User: A glutamine in a loop of the target sits among residues from both chains of my antibody Fv. The target is Gamma-butyrobetaine hydroxylase-like N-terminal domain-containing protein. How is this site held?

Target sequence: MRIPTAIKLHKASKTLELEYGSDERHVLSAEFLRVHSPSAEVQGHGNPVLQTGKLNVGLEQIEPAGQYALKLTFSDGHDSGLFTWDYLERLALNRQALWEDYLEALKKAGKSRDPDESVVKLML

Starting Fv: VH: QVQLQESGAGLVKPSETLSLTCGVAGGSVSIGFSSWIRQPPGKGLEWIGEILNASYTTYNPSLKSRVTISVDTSKSQFSLKLSSVTAADTAVYYCARTKVGGEWIMPTAYWGQGTLVTVSS VL: DIQMTQSPSILSASVGDRVTITCRASQSIGSNLAWYQQKPGKAPTLVIYDASKLQSGVPSRFSGTESGTEFTLTISSLQPDDFATYYCQQYFINPLTFGQGTKLEIK

The two are predicted to dock like this:
């Protein structure tokens, strides 16, 4: 388990940047973090809930939780997930695979990242 | 080999600001948790607050708006200010840090020797 | 706030004894618990982290265990250097909190 040597919040690009020493850097989008939040709402008591319509979600604030985790506050008001250092590292190292799995889950459910697209599809 | 040394006034008048500095040798103040903990004479330990990576602070709610923790990376130091002190703030004050570099060790592994601050008229 | 309830407050024991100190968290903290040793006039020193992991340089007679919200520090064969005050600390949620301490005294 590693703690990032730098943690940078980029509000304009809606990203969290994690550095692990001088030569390892990861950039995680707010949407990616939001749909993988470790909160009970997202994790569904062991039966994860597919998060949809999160395309425009930004990251408003980060703060330490104890010495074990980072608390993230998202622009949609979600702040109930505590991202442990181990979980953040796991997200960073597996970002591409997790993102591809998420996009496939949306496709299989007939859902979208776009908060407005799902409404149009269902109404028509 | 991280070494921590508290410095500052040992006597502070009521209503004034307690101000302490922790010098850090053998490590970077810009990485990891830098913390202040206090211990009233003959009593237990109380966490005052911490700063992560010289940027992200959290404070004990019981000390609310009276506390500021800051870092001066150019001097390899981090600091505590506690405003509006009373006799209840008399304690030994410790600065402390997590182990930095390689695999992180949590919780706080490095402690200063402590400095007694007496609040007295 | 997470209350850490430590027991006993005072423990009298002899060199060679097996001693156990208990710390109970008011809610789940996972393994985010540390044990510190403090001798009079000195700063605390880390003994155990992550509930059960021994800090570098700490004798193997020290061990930590957890069960739910109950945490235990054990010294398998007490040595003269082990007479001190012991504190548990949770680092799961702010504010970080300590137990009230257990003073381990020579019998």
């Amino acid at each position: 388990m590693r703690i990032p040597t730098a943690i940078k919040l980029h509000k304009a690009s809606k990203t969290l940047e994690l550095e692990y020493g001088s030569d390892e850097r990861h950039v995680l989008s707010a949407e990616f973090l939001r749909v993988h939040s470790p909160s009970a709402e997202v994790q569904g008591h062991g039966n994860p809930v597919l998060q949809t319509g999160k395309l425009n979600v930004g990251l408003e604030q980060i703060e330490p939780a104890g010495q074990y985790a980072l608390k993230l506050t998202f622009s949609d008001g979600h702040d109930s997930g505590l991202f442990t250092w181990d979980y953040l590292e796991r997200l960073a190292l597996n970002r591409q695979a997790l993102w591809e799995d998420y996009l496939e889950a949306l496709k299989k459910a007939g859902k979208s990242r776009d908060p407005d697209e799902s409404v149009v599809k269902l109404m028509l | 080999q991280v070494q921590l040394q508290e410095s500052g006034a040992g006597l502070v008048k009521p209503s004034e600001t307690l101000s302490l500095t922790c010098g850090v040798a053998g490590g970077s103040v810009s990485i990891g948790f830098s913390s202040w903990i206090r211990q009233p004479p003959g009593k237990g330990l109380e966490w005052i607050g911490e700063i992560l990576n010289a940027s992200y602070t959290t404070y004990n709610p019981s000390l609310k708006s009276r506390v500021t923790i800051s870092v001066d990376t150019s001097k390899s130091q981090f600091s505590l200010k506690l405003s509006s002190v009373t006799a209840a703030d008399t304690a030994v004050y410790y600065c402390a840090r997590t182990k930095v570099g390689g695999e992180w060790i949590m919780p706080t592994a490095y402690w200063g020797q402590g400095t007694l601050v007496t609040v007295s008229s | 706030d997470i209350q850490m309830t430590q027991s006993p407050s005072i423990l009298s024991a002899s060199v060679g004894d097996r001693v156990t100190i208990t710390c109970r968290a008011s809610q789940s903290i996972g393994s985010n618990l540390a044990w510190y040793q403090q001798k009079p006039g000195k700063a605390p020193t880390l003994v155990i982290y992550d509930a059960s992991k021994l800090q570098s340089g700490v004798p193997s007679r020290f061990s930590g265990t957890e069960s739910g919200t109950e945490f235990t520090l054990t010294i398998s064969s007490l040595q003269p250097d082990d007479f001190a005050t012991y504190y548990c600390q949770q680092y799961f949620i702010n504010p970080l909190t300590f137990g009230q301490g257990t003073k381990l005294e020579i019998k």

Advisor: Numbering sequentially along each chain, that glutamine is Q67. It hydrogen-bonds to heavy-chain E50 and T108, and its backbone pairs with that of light-chain Y91. Nearby, the heavy chain covers target I7, I62, P64 and W85, while the light chain meets target Y68. Every structure and binding effect here is a computational prediction, with nothing measured. The starting Fv is the reference until a candidate improves on it.

User: What does heavy-chain M106->L do? This CDR-H3 methionine rests against target Q67 and W85.

Advisor: The predicted effect is neutral, so the reference stays. Leucine only grazes Q67, and heavy-chain T58 loses target P64, which suggests these contacts are dispensable here.

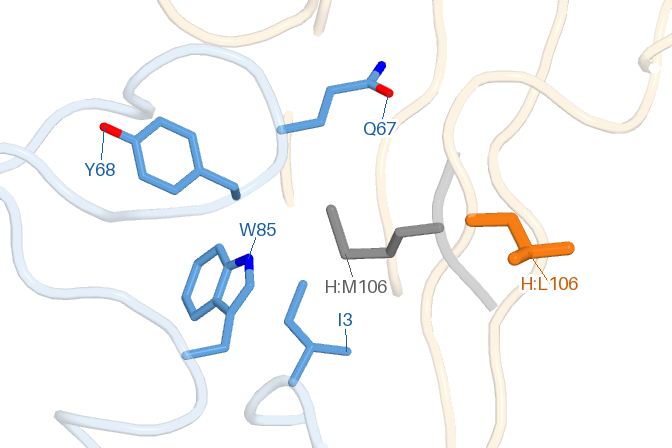
Heavy-chain M106->L near target I3, Q67, Y68 and W85, with the old side chain gray, the new one orange and target residues blue. Throughout, dashed lines are the polar contacts of just the one model drawn; only those that persist from model to model count as bonds in the text.

User: And heavy-chain F33->N, in CDR-H1, where the ring contacts target P64, Q67 and W85?

Advisor: The predicted effect is strongly negative. No reliable binding arrangement emerges, so the new contacts are unknown. A small polar amide probably cannot replace the ring's broad nonpolar surface.

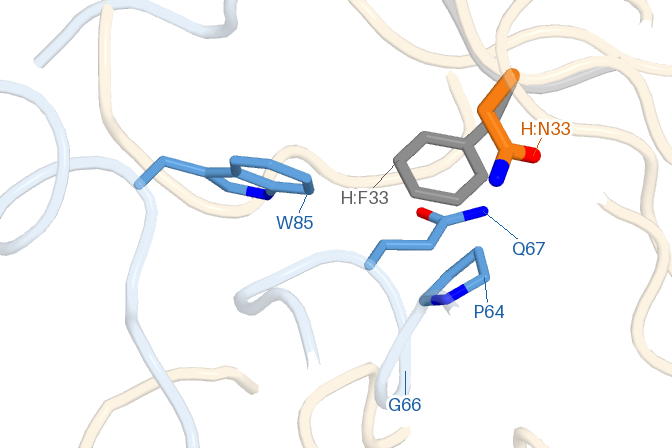
Heavy-chain F33->N, overlaid on the reference pose beside target P64, Q67 and W85.

User: What about heavy-chain S30->E/F33->R/E103->R with light-chain F92->E? Besides replacing that ring, it alters S30 and E103, which brush target T5 and M1 respectively, and F92, which lies against target Y68.

Advisor: Together they have a large negative predicted effect, and the Fv cannot be placed with confidence. Putting charges at two aromatic contacts is a plausible cause, though no single mutation can be blamed.

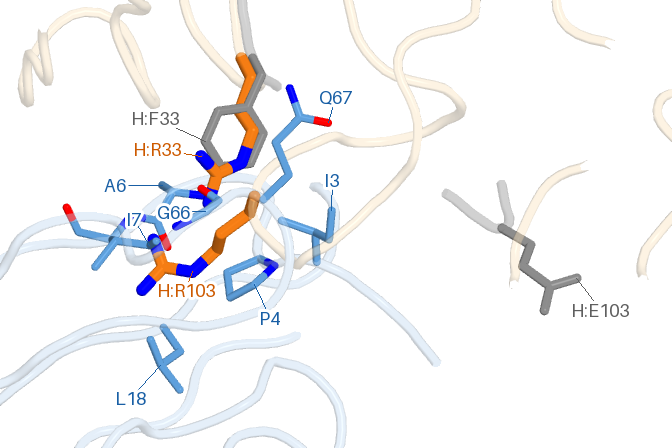
Heavy-chain F33->R/E103->R, overlaid on the reference pose near target I3, P4, G66 and Q67.

User: Heavy-chain W104, in CDR-H3, leans on target R2 and I3. How does W104->P fare?

Advisor: Its predicted effect is about neutral, and it is not kept. Proline hardly reaches target M1, but neighboring heavy-chain I105 gains contact with target M1 and W85, perhaps offsetting the lost ring.

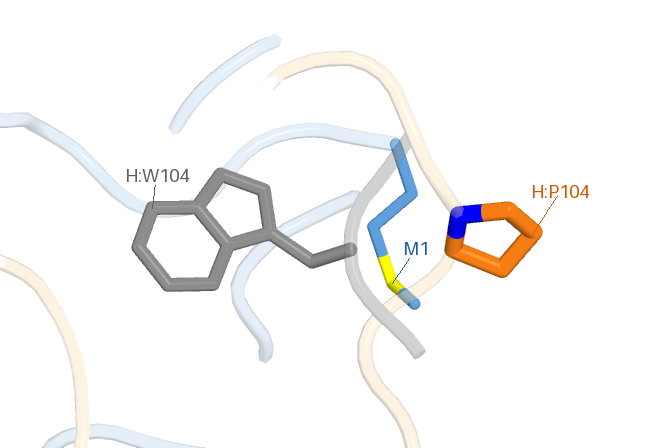
Heavy-chain W104->P beside target M1, with the reference Fv overlaid on the new pose.

User: In the same loop, heavy-chain P107 just brushes target Q67. What comes of P107->G?

Advisor: A strongly positive predicted effect makes this candidate the reference. The glycine backbone hydrogen-bonds to Q67. Proline has no backbone NH and restricts the loop's shape, so glycine may supply both a donor and the freedom to position it.

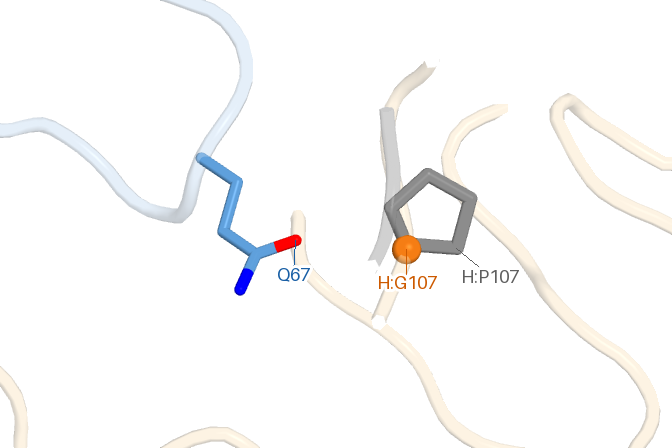
Heavy-chain P107->G beside target Q67.

User: What if heavy-chain F33->L replaces the ring lying against target P64, Q67 and W85?

Advisor: The predicted effect is sharply negative. Leucine retains only Q67. Heavy-chain E50 loses its hydrogen bond to that glutamine and heavy-chain Y56 loses target P64, although heavy-chain T108 gains a bond to Q67. Hydrophobicity alone seems insufficient without the ring's size and shape.

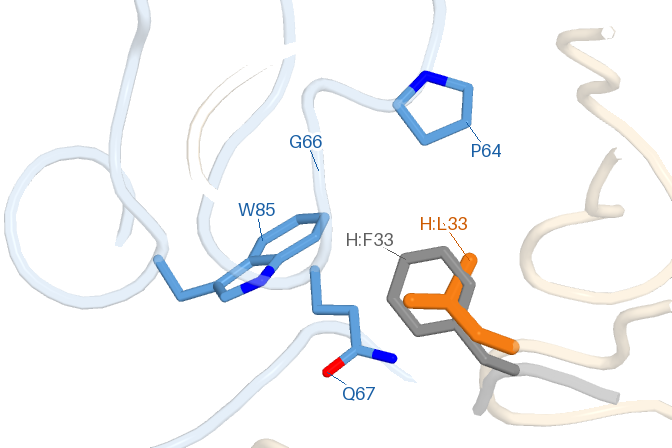
Heavy-chain F33->L among target P64, G66, Q67 and W85.

User: How about light-chain F92->L, at the CDR-L3 contact with target Y68?

Advisor: That mutation is strongly negative in the predictions. Leucine still meets Y68, but the Fv shifts on the target. A flat ring may seat the tyrosine in a way a branched side chain cannot.

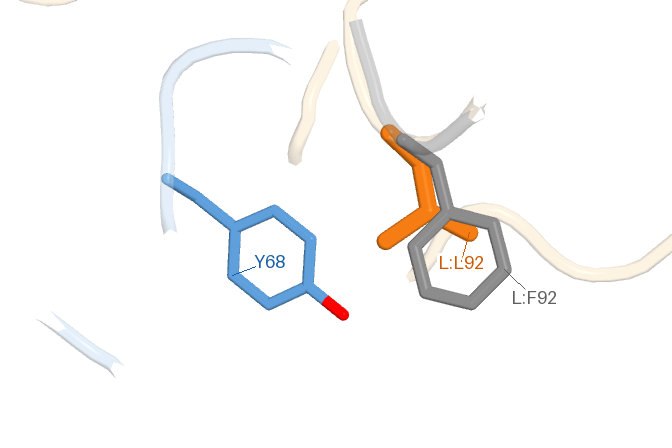
Light-chain F92->L beside target Y68.

User: Heavy-chain M106 now lies against target Q67 and Y68. What does M106->D do?

Advisor: It has a large negative predicted effect. Aspartate only skims target M1 and Q67, heavy-chain G107 loses its bond to Q67, and heavy-chain T58 leaves target P64. A short, charged side chain probably packs poorly here and unsettles the adjacent backbone.

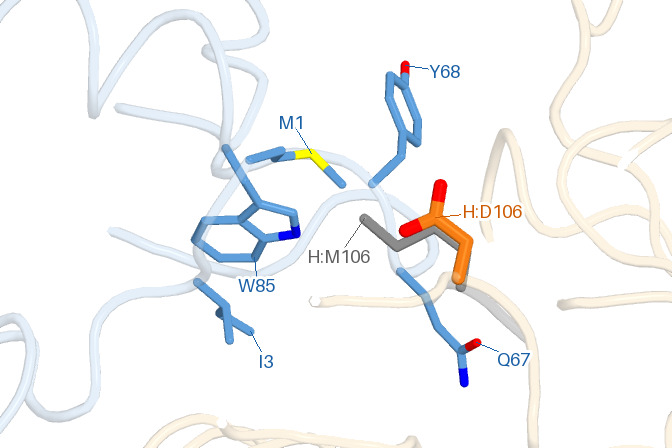
Heavy-chain M106->D near target M1, Q67 and Y68.

User: And light-chain F92->W, exchanging the ring against target Y68 for a larger one?

Advisor: The predicted effect is heavily negative. Tryptophan also contacts Y68, so the contacts do not explain the loss. Taken with leucine, it suggests a need for phenylalanine's particular dimensions.

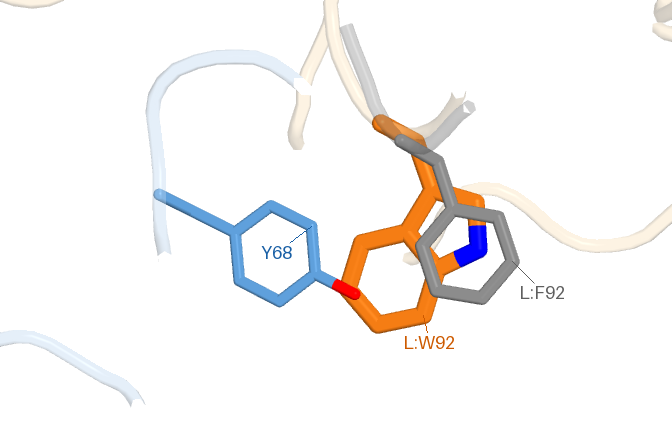
Light-chain F92->W beside target Y68.

User: What happens with heavy-chain F33->M, where the ring meets target P64, Q67 and W85?

Advisor: Here the predicted effect is strongly negative. Methionine keeps only P64, and the bond from heavy-chain E50 to target Q67 disappears. Leucine and methionine each cover part of the site, whereas the ring apparently spans it and helps align the glutamine.

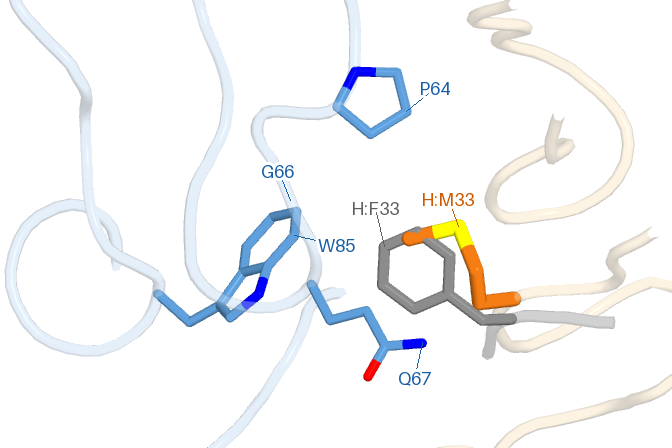
Heavy-chain F33->M among target P64, G66, Q67 and W85.

User: Heavy-chain G107 bonds to target Q67 through its backbone. What about G107->Q?

Advisor: The predicted effect is negative by a wide margin, leaving no trustworthy placement. Glutamine also has a backbone NH, so glycine's advantage probably depends on its small size or the backbone angles it allows.

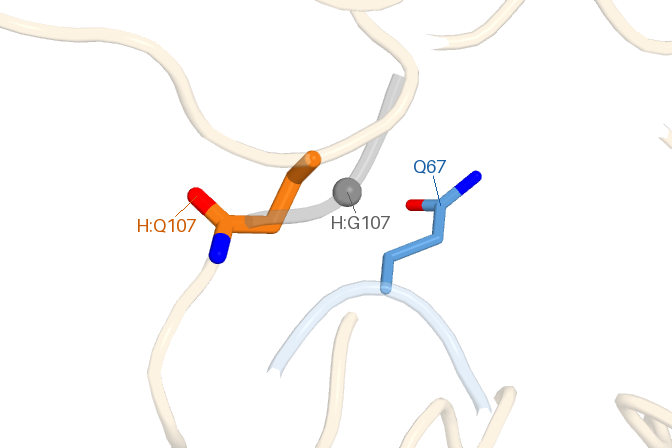
Heavy-chain G107->Q beside target Q67.

User: How does heavy-chain M106->L fare in the current reference, where methionine contacts target Q67 and Y68?

Advisor: This time the predicted effect is positive, and the candidate becomes the reference. Leucine keeps both contacts and adds target M1. The same mutation is neutral beside heavy-chain P107, so glycine there likely lets the loop present leucine more favorably.

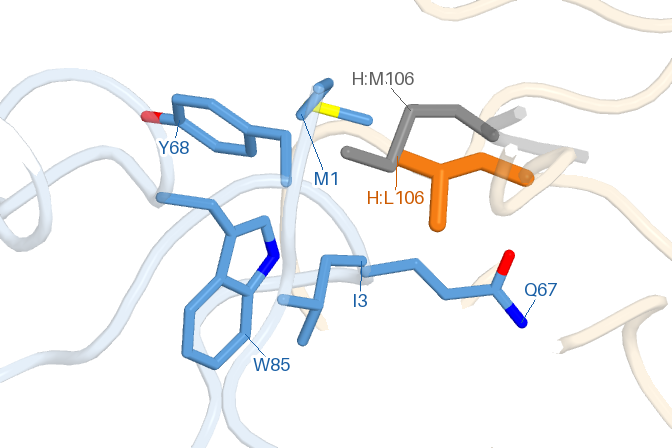
Heavy-chain M106->L near target M1, Q67 and Y68.

User: Consider heavy-chain F33->T with light-chain N32->Q/Y91->H/F92->V. F33 now contacts target P64 and Q67, N32 and F92 touch target Y68, and Y91 lies against Q67 and bonds to its backbone.

Advisor: The combined predicted effect is strongly negative, with no dependable pose. Losing both phenylalanines could account for it, given their sensitivity to single mutations, but the four contributions cannot be separated.

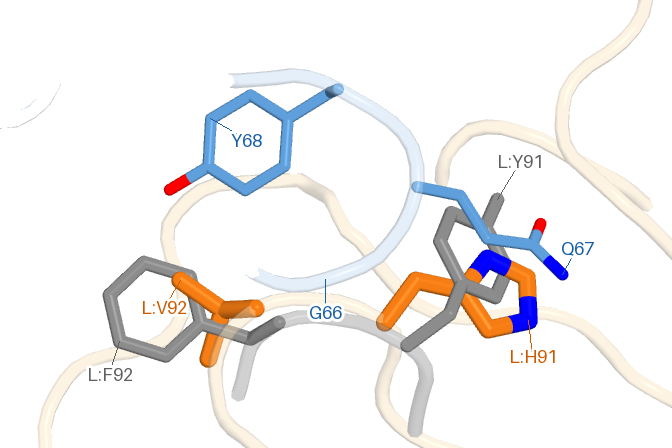
Light-chain Y91->H/F92->V near target G66, Q67 and Y68.

User: What of heavy-chain E50->N/Y56->W/G107->Y with light-chain N32->T? E50 and G107 bond to target Q67, and N32 touches target Y68. Y56, in CDR-H2, covers target I7, I62 and P64 and bonds to the I7 backbone.

Advisor: A large negative effect is predicted. W56 and T32 preserve the packing, but W56 lacks the I7 bond, N50 and Y107 scarcely reach Q67, and heavy-chain T58 loses P64. The two missing bonds to the glutamine are a likely cause, though neither is isolated here.

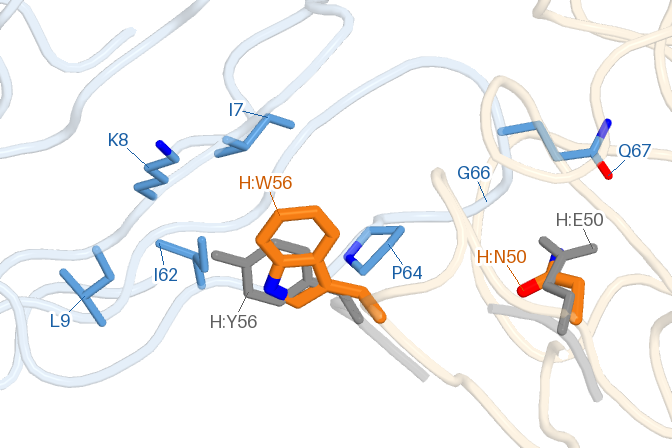
Heavy-chain E50->N/Y56->W near target I7, I62, P64 and Q67.

User: And heavy-chain S30->L/F33->N with light-chain N32->I/N94->T? S30 brushes target T5, F33 meets target P64 and Q67, N32 touches target Y68, and N94 bonds to the target backbone at P64 and G66.

Advisor: The predicted effect is steeply negative, and the placement is too uncertain to read contacts from. F33->N is damaging alone in the starting Fv and may suffice here. Shortening N94 could also cost its hydrogen bonds.

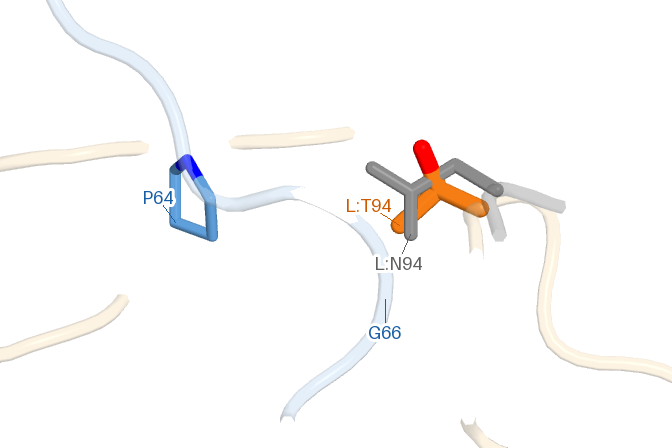
Light-chain N94->T, overlaid on the reference pose beside target P64 and G66.

User: What about heavy-chain Y56->L/W104->P/T108->F with light-chain I93->D? Y56 covers target I7, I62 and P64 and bonds to the I7 backbone, W104 rests on target I3, T108 now has no steady contact, and I93 grazes target G66.

Advisor: The predicted effect is positive, and all four mutations enter the reference. L56 covers the same patch without the hydrogen bond. The others make only faint contact: P104 with target M1 and I3, F108 with Q67, and D93 with G66. Heavy-chain N53 gains packing against target T5, while heavy-chain T58 loses P64. The I7 bond appears dispensable, but these contacts do not clearly explain the gain, and no one mutation can take the credit.

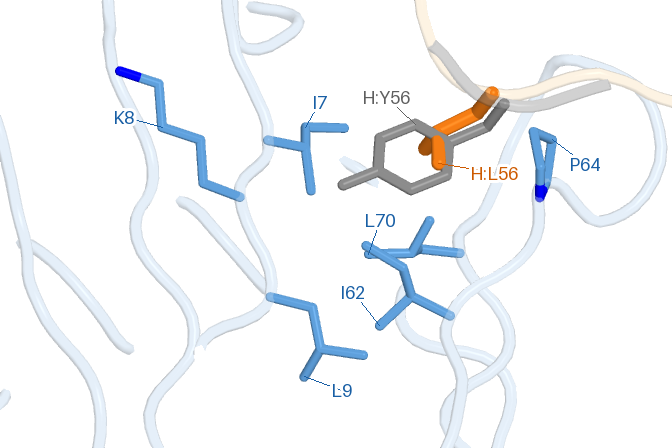
Heavy-chain Y56->L near target I7, I62, P64 and L70.

User: Which candidate is best overall?

Advisor: That one, whose predicted binding is far better than the starting Fv's. It carries heavy-chain Y56->L/W104->P/M106->L/P107->G/T108->F and light-chain I93->D.

Final Fv: VH: QVQLQESGAGLVKPSETLSLTCGVAGGSVSIGFSSWIRQPPGKGLEWIGEILNASLTTYNPSLKSRVTISVDTSKSQFSLKLSSVTAADTAVYYCARTKVGGEPILGFAYWGQGTLVTVSS VL: DIQMTQSPSILSASVGDRVTITCRASQSIGSNLAWYQQKPGKAPTLVIYDASKLQSGVPSRFSGTESGTEFTLTISSLQPDDFATYYCQQYFDNPLTFGQGTKLEIK

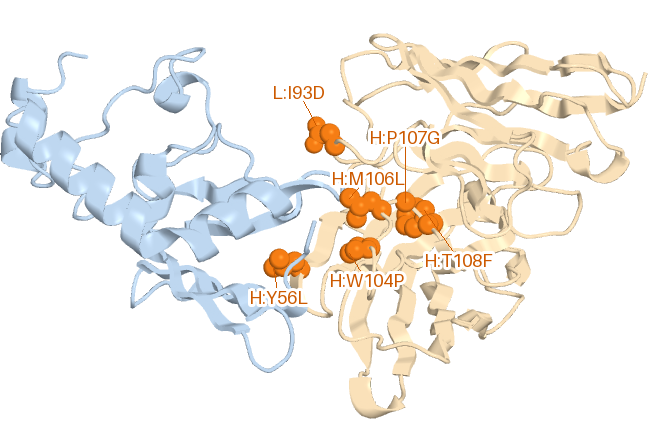
The final complex, with the target pale blue, the Fv pale orange and side chains that differ from the start as orange spheres.

User: So what does this target want from a binder?

Advisor: The predictions favor surrounding target Q67 with hydrogen bonds from heavy-chain E50 and the backbones of heavy-chain G107 and light-chain Y91, while light-chain N94 holds the nearby target backbone. Glycine is preferred at heavy-chain 107, and with it in place, leucine at 106. Phenylalanine is favored both at heavy-chain 33, across target P64 and Q67, and at light-chain 92, against target Y68. The patch of target I7, I62 and P64 accepts tyrosine or leucine at heavy-chain 56, and heavy-chain 104 needs no large ring.

The predictions disfavor polar or aliphatic replacements at heavy-chain 33, leucine or tryptophan at light-chain 92, aspartate at heavy-chain 106, and rigid or larger residues at heavy-chain 107.